# Fitting a nanobody to a charged helical face of N5-carboxyaminoimidazole ribonucleotide mutase

A protein surface that mixes charged and oily groups poses a double problem. Its acids and amines are already well solvated and need good polar partners to give up their water, while its hydrocarbon calls for a close fit. The site here was such a surface, made of helices and a short loop on the bacterial enzyme N5-carboxyaminoimidazole ribonucleotide mutase.

Target sequence: MTNSTTDVAIIMGSDSDLPIVEAAFSILDSFDVNYTKNVMSAHRTPHEVMELIKTSENNGCKVFIAAAGMAAHLAGAVAAHSTRPVIGIPIESGGMGGIDSLLSTAMMPPGVPVATVAVGKAGAKNSAILAVQILATSNADLAQKLLDYKSNMRDEVLKKDTALNS

Starting nanobody: QVQLVESGGGLVQAGGSLRLSCVVSGSVIIIFRLGWYRQAPGKQRELVAAIRGKRKTEYVDSVKGRFTISKDNAKKTVYLQMNSLKPEDTADYFCNLEDFMNDDIDVWGQGTQVTVSS

Predicted structure:
């Protein structure tokens, strides 16, 4: 078997982002969602980013997740060259606490959106959940898994509430 | 509250097989990393196998090709199929559940003893 359909393509701007972005892999694995992962730079490998977008769409990609730090351009570059939804994870990697990557990811011009999540690991986790939510609009098995996930979260909070008062 | 109950341990001759089961109560096992660890007398507890979703597995090198982890979401059960058992596999085997969304939740079962005689 040499070809597989992948629903999510994850692109990170540096291999140093891997410890943060791995949280997204774990979430997608738990939902049994197929994904690809690549290191690409919008500034250093712009041609390869475009080829990756094209290849990913040809292989069935429905959602892109792009992570980058500093003056983060990667998510915007993907959004400019694809009609698929793009989720941007701003990475903290400079002296700005991630505000630079947050603003450069989120502040897209009208017509070319990037769905921007929180800075860092929390954002990586939520990018994966959001990707699953997008897929679940046309996948009943994933929709049910999300309902079960929400039910489990509710139950765990209520158990903590009970424990607090015992 | 999440609880883990292991079963299936016992005494087996070298080369034999055992299947361990771990029943998860109080949660849906879709989001969590489920795993088996083992601890031989006087040794530290070590990872044996773990699974996320239906297909994402990891194994310690010494058991690759011999052990298989799987889960059944309907039964809320994770399994460890242990084939070609060796005396060095003798240990207490523990089921573990780790929450991906909240890094400080870590649940352990009471363990089940596996003894492999030569």
């Amino acid at each position: 078997m040499t070809n597989s359909t992948t629903d999510v393509a994850i692109i990170m701007g540096s291999d140093s982002d891997l410890p943060i972005v791995e949280a997204a892999f774990s979430i997608l694995d738990s939902f049994d969602v197929n994904y690809t992962k690549n290191v690409m730079s919008a500034h250093r490998t712009p041609h390869e980013v475009m080829e990756l977008i094209k290849t990913s769409e040809n292989n069935g990609c429905k959602v892109f997740i792009a992570a980058a730090g500093m003056a983060a351009h990667l998510a915007g570059a993907v959004a400019a060259h694809s009609t698929r939804p793009v989720i941007g994870i701003p990475i903290e990697s400079g002296g700005m606490g991630g505000i630079d990557s947050l603003l450069s990811t989120a502040m897209m011009p009208p017509g070319v959106p990037v769905a921007t999540v929180a800075v860092g690991k929390a954002g990586a986790k939520n990018s994966a959940i959001l990707a699953v939510q997008i897929l679940a609009t046309s996948n009943a098995d994933l929709a049910q898994k999300l309902l079960d996930y929400k039910s489990n979260m509710r139950d765990e909070v209520l158990k903590k509430d009970t424990a607090l008062n015992s | 509250q999440v609880q883990l109950v292991e079963s299936g341990g016992g005494l087996v001759q070298a080369g034999g097989s055992l299947r361990l089961s771990c029943v998860v109560s109080g949660s849906v096992i879709i989001i969590f990393r489920l795993g088996w660890y083992r601890q031989a007398p006087g040794k530290q507890r070590e990872l044996v196998a773990a699974i996320r979703g239906k297909r994402k597995t990891e194994y310690v090198d010494s058991v690759k090709g011999r052990f298989t982890i799987s889960k059944d979401n309907a039964k809320k059960t994770v399994y460890l199929q242990m084939n070609s058992l060796k005396p060095e596999d003798t240990a207490d085997y523990f089921c573990n559940l780790e929450d991906f969304m909240n890094d400080d939740i870590d649940v352990w079962g009471q363990g089940t003893q596996v003894t492999v005689s030569s």

All structures and outcomes were computed by a predictive model, and none was measured. Residues are numbered sequentially along each chain, not by an antibody scheme. Each candidate was made from the best design so far and compared with it.

## 1. F32P

The predicted effect of F32P on binding was unfavorable. Binder F32, in CDR1, had only grazed target N152, yet the variant could not be placed reliably. Proline may have distorted the loop, or the lost ring may have supported it.

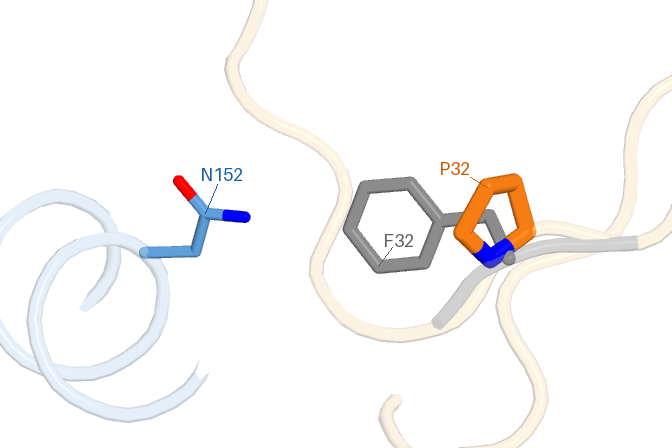
F32P near target N152, with the old side chain gray, the new one orange and target residues blue. Dashes in these pictures mark polar contacts in a single prediction; the discussion ignores those that don't recur across predictions.

## 2. S27N and D103S

Set against the best design so far, S27N with D103S was predicted to bind less well. Binder S27 in CDR1 had brushed target N152, while D103 in CDR3 had formed salt bridges with target K121 and K125. Serine cannot supply that charge, but with no dependable pose, neither change could be singled out.

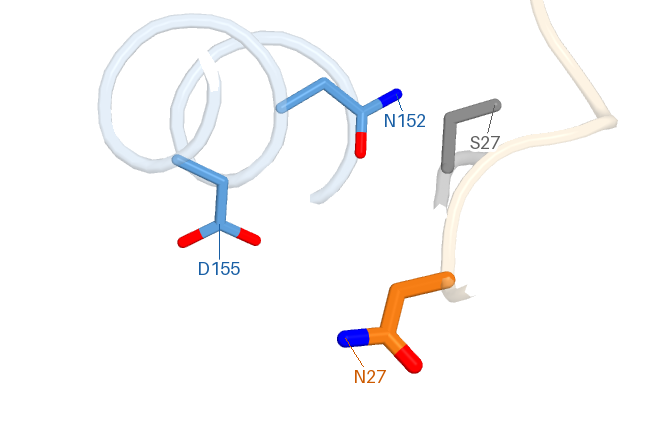
S27N beside target N152 and D155.

## 3. F32H and K54N

With F32H and K54N, the modelled interaction was weakened. Binder F32 had lain lightly against target N152, and K54 in CDR2 had made a backbone hydrogen bond to target D32. No convincing complex emerged to separate their effects.

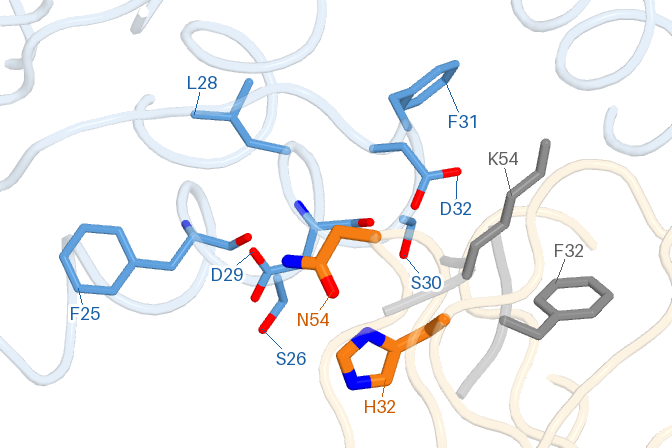
K54N and F32H, overlaid on the earlier pose, with target F25, S26 and L28 through D32.

## 4. K54S

With K54S, predicted affinity rose. Serine kept the backbone hydrogen bond to target D32 and added a second bond to that residue. Binder R55 also settled against target D32, and binder I31 against target S30, although binder K56 lost its salt bridge to target D29. A short hydroxyl side chain apparently suited this loop better than a long, flexible amine. The change was carried forward.

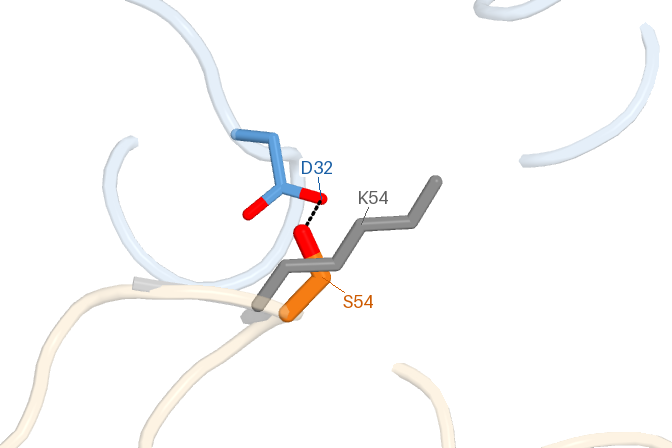
K54S beside target D32.

## 5. S54R

S54R looked like a step backward in the prediction. Binder S54 had made two hydrogen bonds to target D32, whereas the arginine variant had no trustworthy pose. A positive charge near an aspartate was evidently not enough.

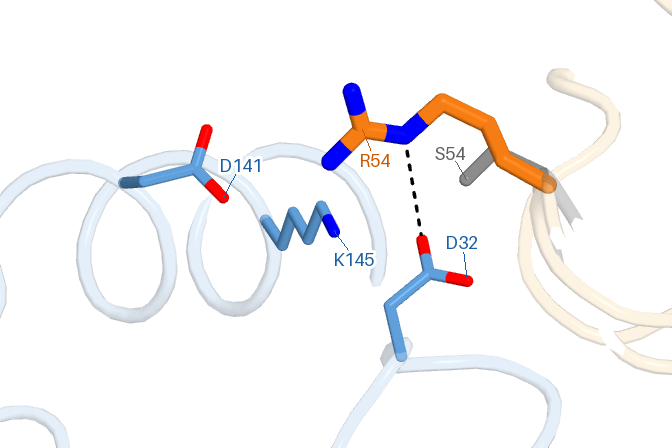
S54R with target D32, D141 and K145.

## 6. V28A

The computed effect of V28A was essentially null. This CDR1 position kept its backbone hydrogen bond to target N152, suggesting that valine's extra methyl groups contributed little. Salt bridges gained in CDR2 accompanied contacts lost in CDR1, and valine stayed.

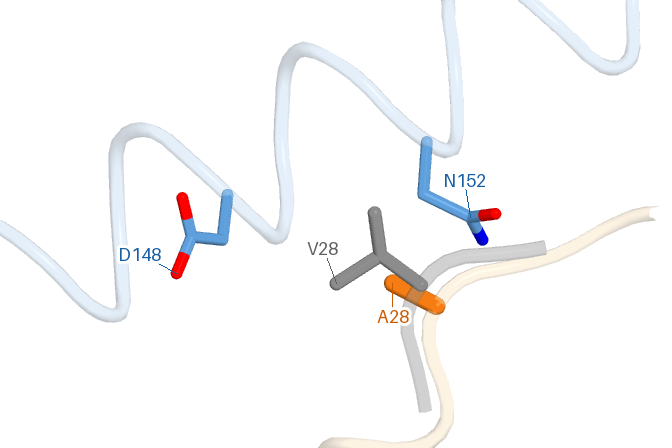
V28A near target D148 and N152.

## 7. G53P

Predicted binding of G53P was far inferior. Binder G53 in CDR2 had sat just within reach of target D29, S30 and D32, and the variant found no reliable pose. Proline's ring probably crowded this close approach or forbade a backbone shape open to glycine.

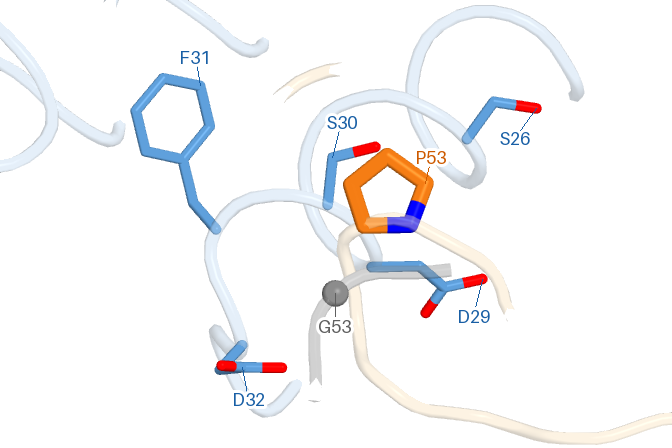
G53P, overlaid on the earlier pose, with target S26 and D29 through D32.

## 8. S54N

In the S54N variant, the modelled interaction was greatly weakened. The binder serine's two bonds to target D32 gave way to an uncertain placement. Asparagine can also donate hydrogen bonds, so length and geometry seemed to matter more than polarity alone.

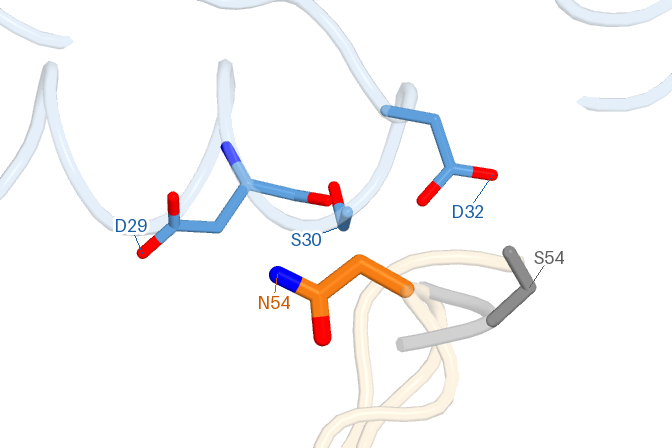
S54N with target D29, S30 and D32.

## 9. S27G and D103Y

With S27G and D103Y, expected affinity fell. Binder position 27 lost the hydrogen bond it had by then formed with target E156. Position 103 exchanged a salt bridge to target K125 for a glancing contact with target K160, and binder M101 stopped packing against that same K125. Either change could have been responsible.

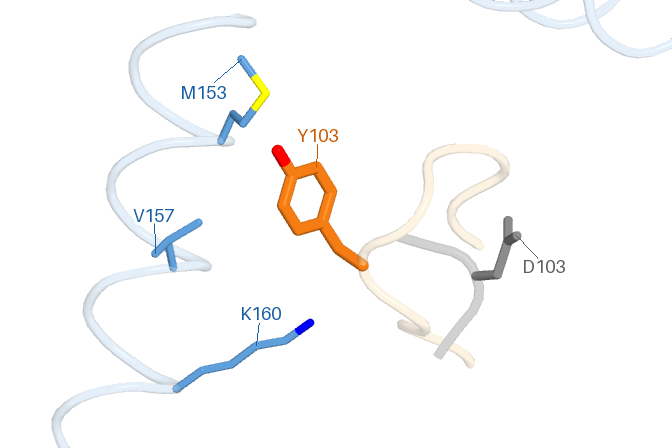
D103Y, with the old binder overlaid on the new pose, near target M153, V157 and K160.

## 10. S27Y

S27Y looked like a wash in the model. The binder's tyrosine preserved the hydrogen bond to target E156 and lay against target N152, E156 and K159. Covering these polar residues may have cost as much in hydration as it returned in packing. Serine was retained.

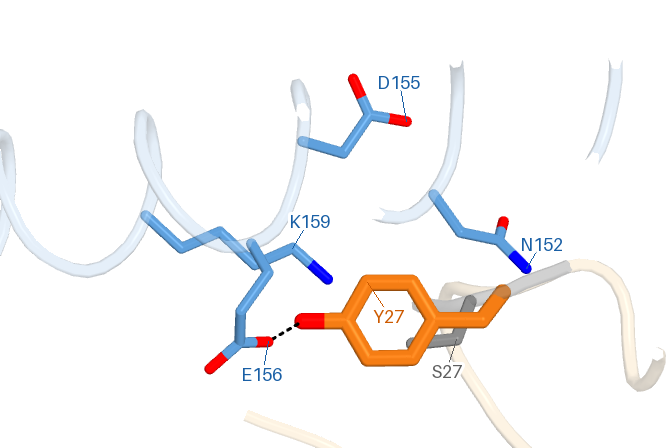
S27Y with target N152, D155, E156 and K159.

## 11. G26D and D103W

Together, G26D and D103W had no clear effect on predicted binding. In CDR1, the new aspartate skimmed target N152 and K159, much as glycine had skimmed K159. Tryptophan gave up the salt bridge to target K125 and found no stable partner, so that bridge appeared dispensable, at least in this combination. Neither change was kept.

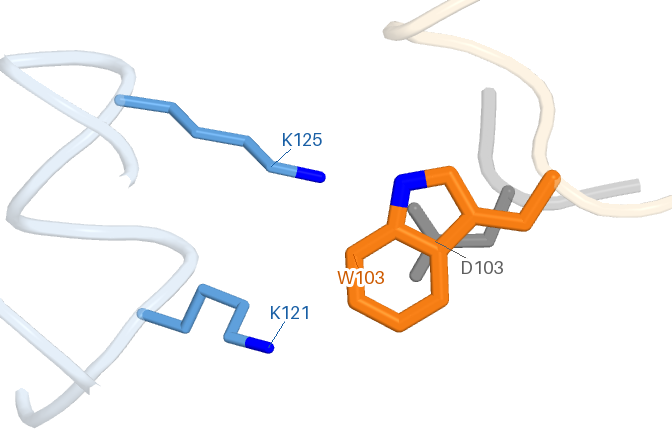
D103W near target K121 and K125.

## 12. K56G

Compared with the best design so far, K56G was predicted to bind far less well. Binder K56 in CDR2 had rested against target D29, and the glycine variant could not be positioned with confidence. Losing the side chain plausibly removed packing and loosened the loop.

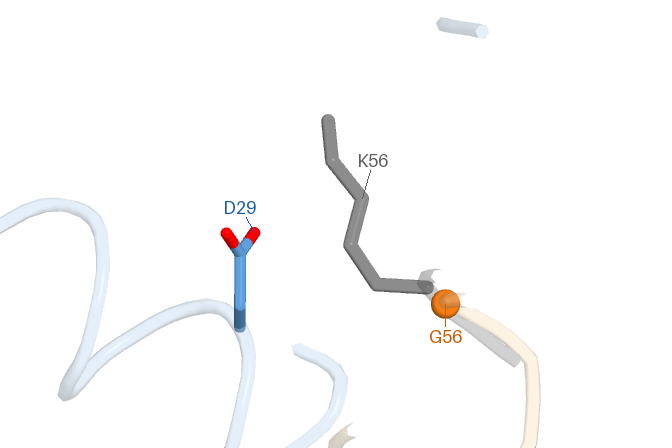
K56G beside target D29.

## 13. R55Y

In the R55Y variant, the computed interaction was weakened. Binder R55 in CDR2 had packed against target D32 and hydrogen-bonded to both its backbone and target N34. Tyrosine kept only the packing, presumably because a rigid ring with one hydroxyl could not replace arginine's several donors.

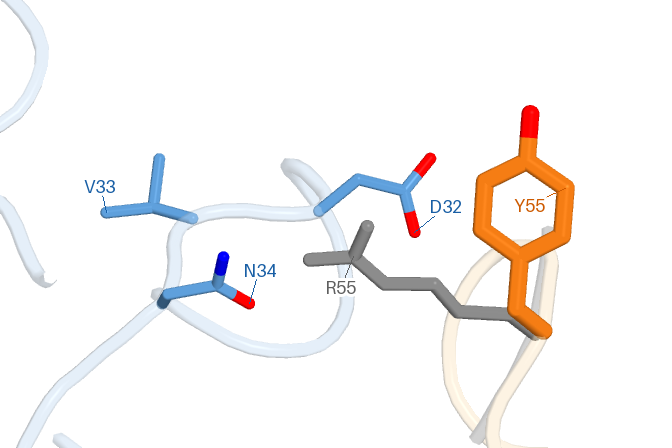
R55Y with target D32, V33 and N34.

## 14. I29F and F100L

With I29F and F100L, predicted affinity rose. Binder position 29 in CDR1 made no lasting target contact before or after. In CDR3, leucine still packed against target S26, though the position lost a backbone hydrogen bond to target K125, and binder M101 shifted from target I27 to I129. These contacts did not explain the gain or assign it to either change. Both were carried forward.

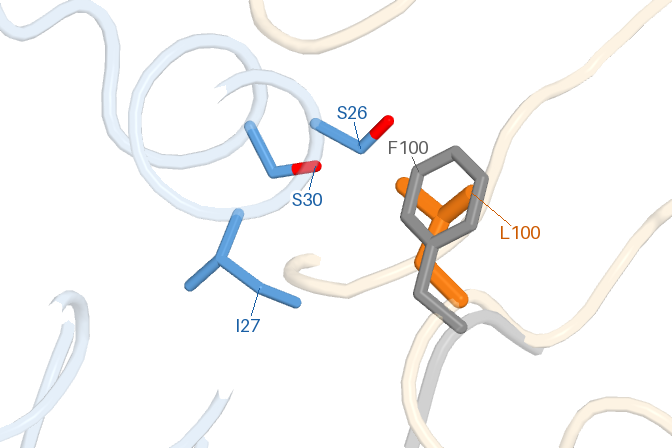
F100L with target S26, I27 and S30.

## 15. F32Y and R55Q

F32Y with R55Q looked like a large step backward in the prediction. Binder F32 had been at the edge of target S30, while R55 had bonded to target D32 and N34. Glutamine is shorter than arginine and uncharged, but no credible pose remained to show which change mattered.

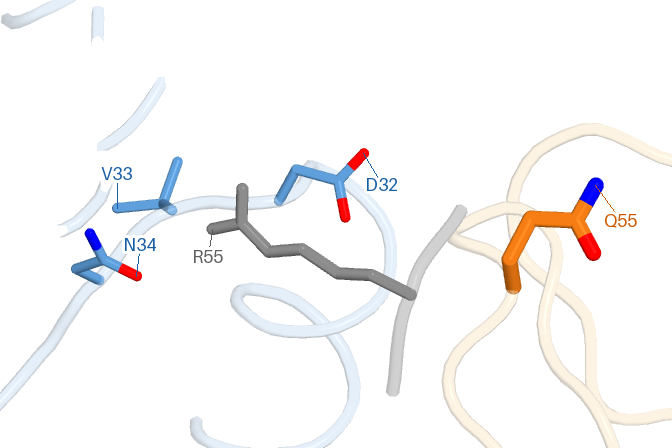
R55Q with target D32, V33 and N34.

## 16. R55V and K56M

The modelled effect of R55V with K56M was unfavorable. Valine lost both of arginine's hydrogen bonds and scarcely reached target D32, while methionine preserved the packing on target D29. Binder R52 also lost a hydrogen bond to target S26. The result echoed R55Y, although K56M was never tested alone.

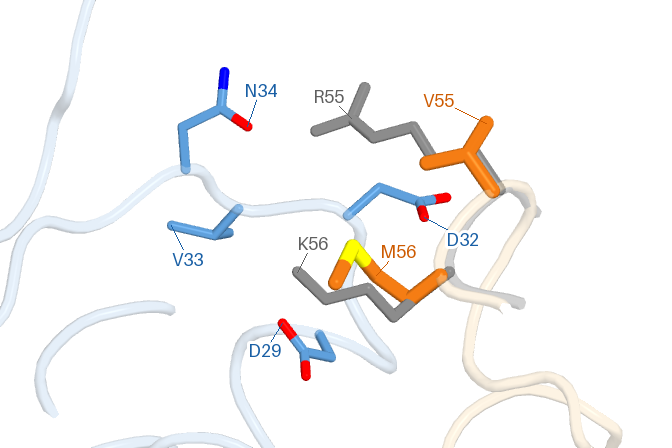
R55V and K56M with target D29, D32, V33 and N34.

## 17. V28P

Predicted binding of V28P was indistinguishable from that of the best design so far. The binder's backbone hydrogen bond to target N152 faded to a slight touch, suggesting that it too contributed little. Valine again stayed.

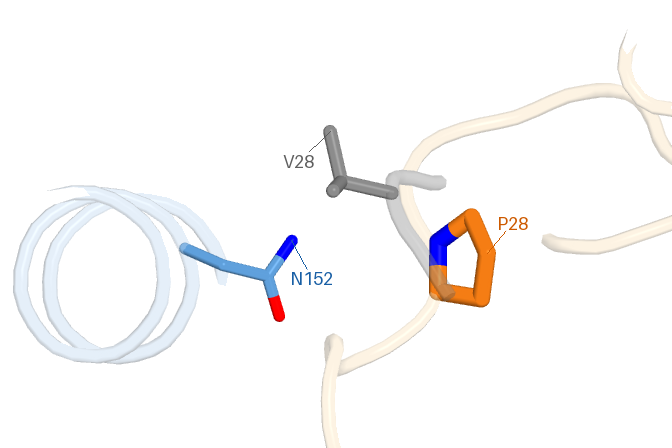
V28P near target N152, with the old binder overlaid on the new pose.

## 18. I31T

In the I31T variant, the predicted interaction was strengthened. Binder I31 in CDR1 had packed against target I27, F31 and Y149, and threonine kept only the Y149 contact. However, binder F29 now lay against target Y149, N152 and M153. The smaller residue may have let the loop resettle and bring that ring onto the helix. The change was kept.

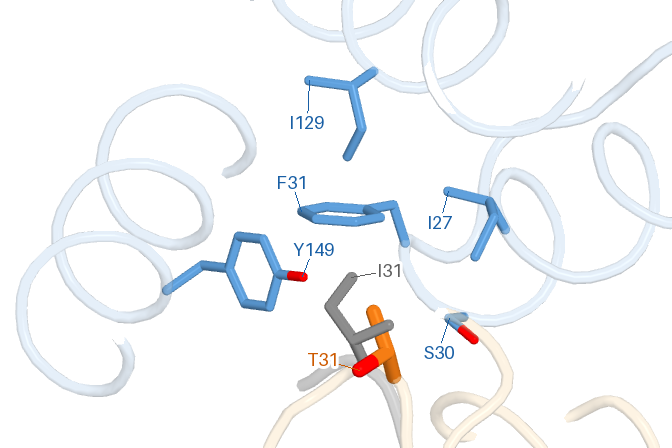
I31T with target I27, S30, F31, I129 and Y149.

## What this target asks of a binder

The best design overall carried I29F, I31T, K54S and F100L. It was predicted to bind far better than the starting nanobody, with moderate confidence in the modelled interface.

Final sequence: QVQLVESGGGLVQAGGSLRLSCVVSGSVFITFRLGWYRQAPGKQRELVAAIRGSRKTEYVDSVKGRFTISKDNAKKTVYLQMNSLKPEDTADYFCNLEDLMNDDIDVWGQGTQVTVSS

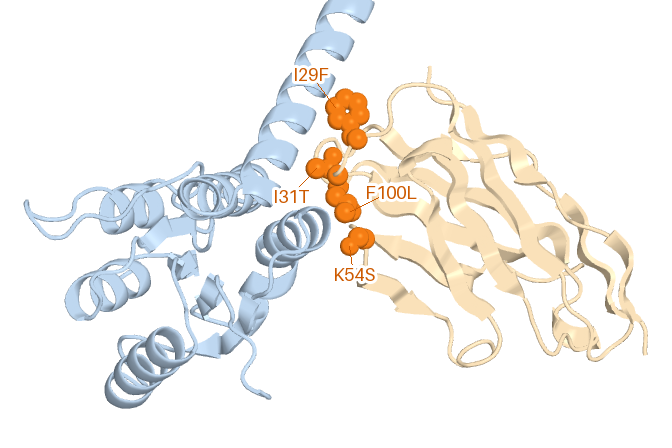
The final complex, with the target pale blue, the binder pale orange and the changed side chains as orange spheres.

Along the target's acidic stretch, the predictions favored precise polar contacts from CDR2. Binder S54 supplied a small hydroxyl for target D32, and R55 supplied long-reaching donors for the D32 backbone and N34. Binder R52 formed a salt bridge with target D29, against which binder K56 also packed.

On the helices, the predictions favored nonpolar packing. Binder F29 and I30, with the smaller T31, gathered around target Y149, reaching target M153 and F31 as well. In CDR3, L100 lay against target S26 and M101 against target I27, K125 and I129. Binder D103 paired with target K121 and K125, although its necessity was not established.

The predictions argued against proline at binder positions 32 and 53, arginine or asparagine at 54, and glycine at 56. Every candidate that replaced binder F32 or R55 fared worse, though several carried a second change. Position 28 tolerated alanine and proline, and extra contact from tyrosine at 27 brought no predicted benefit.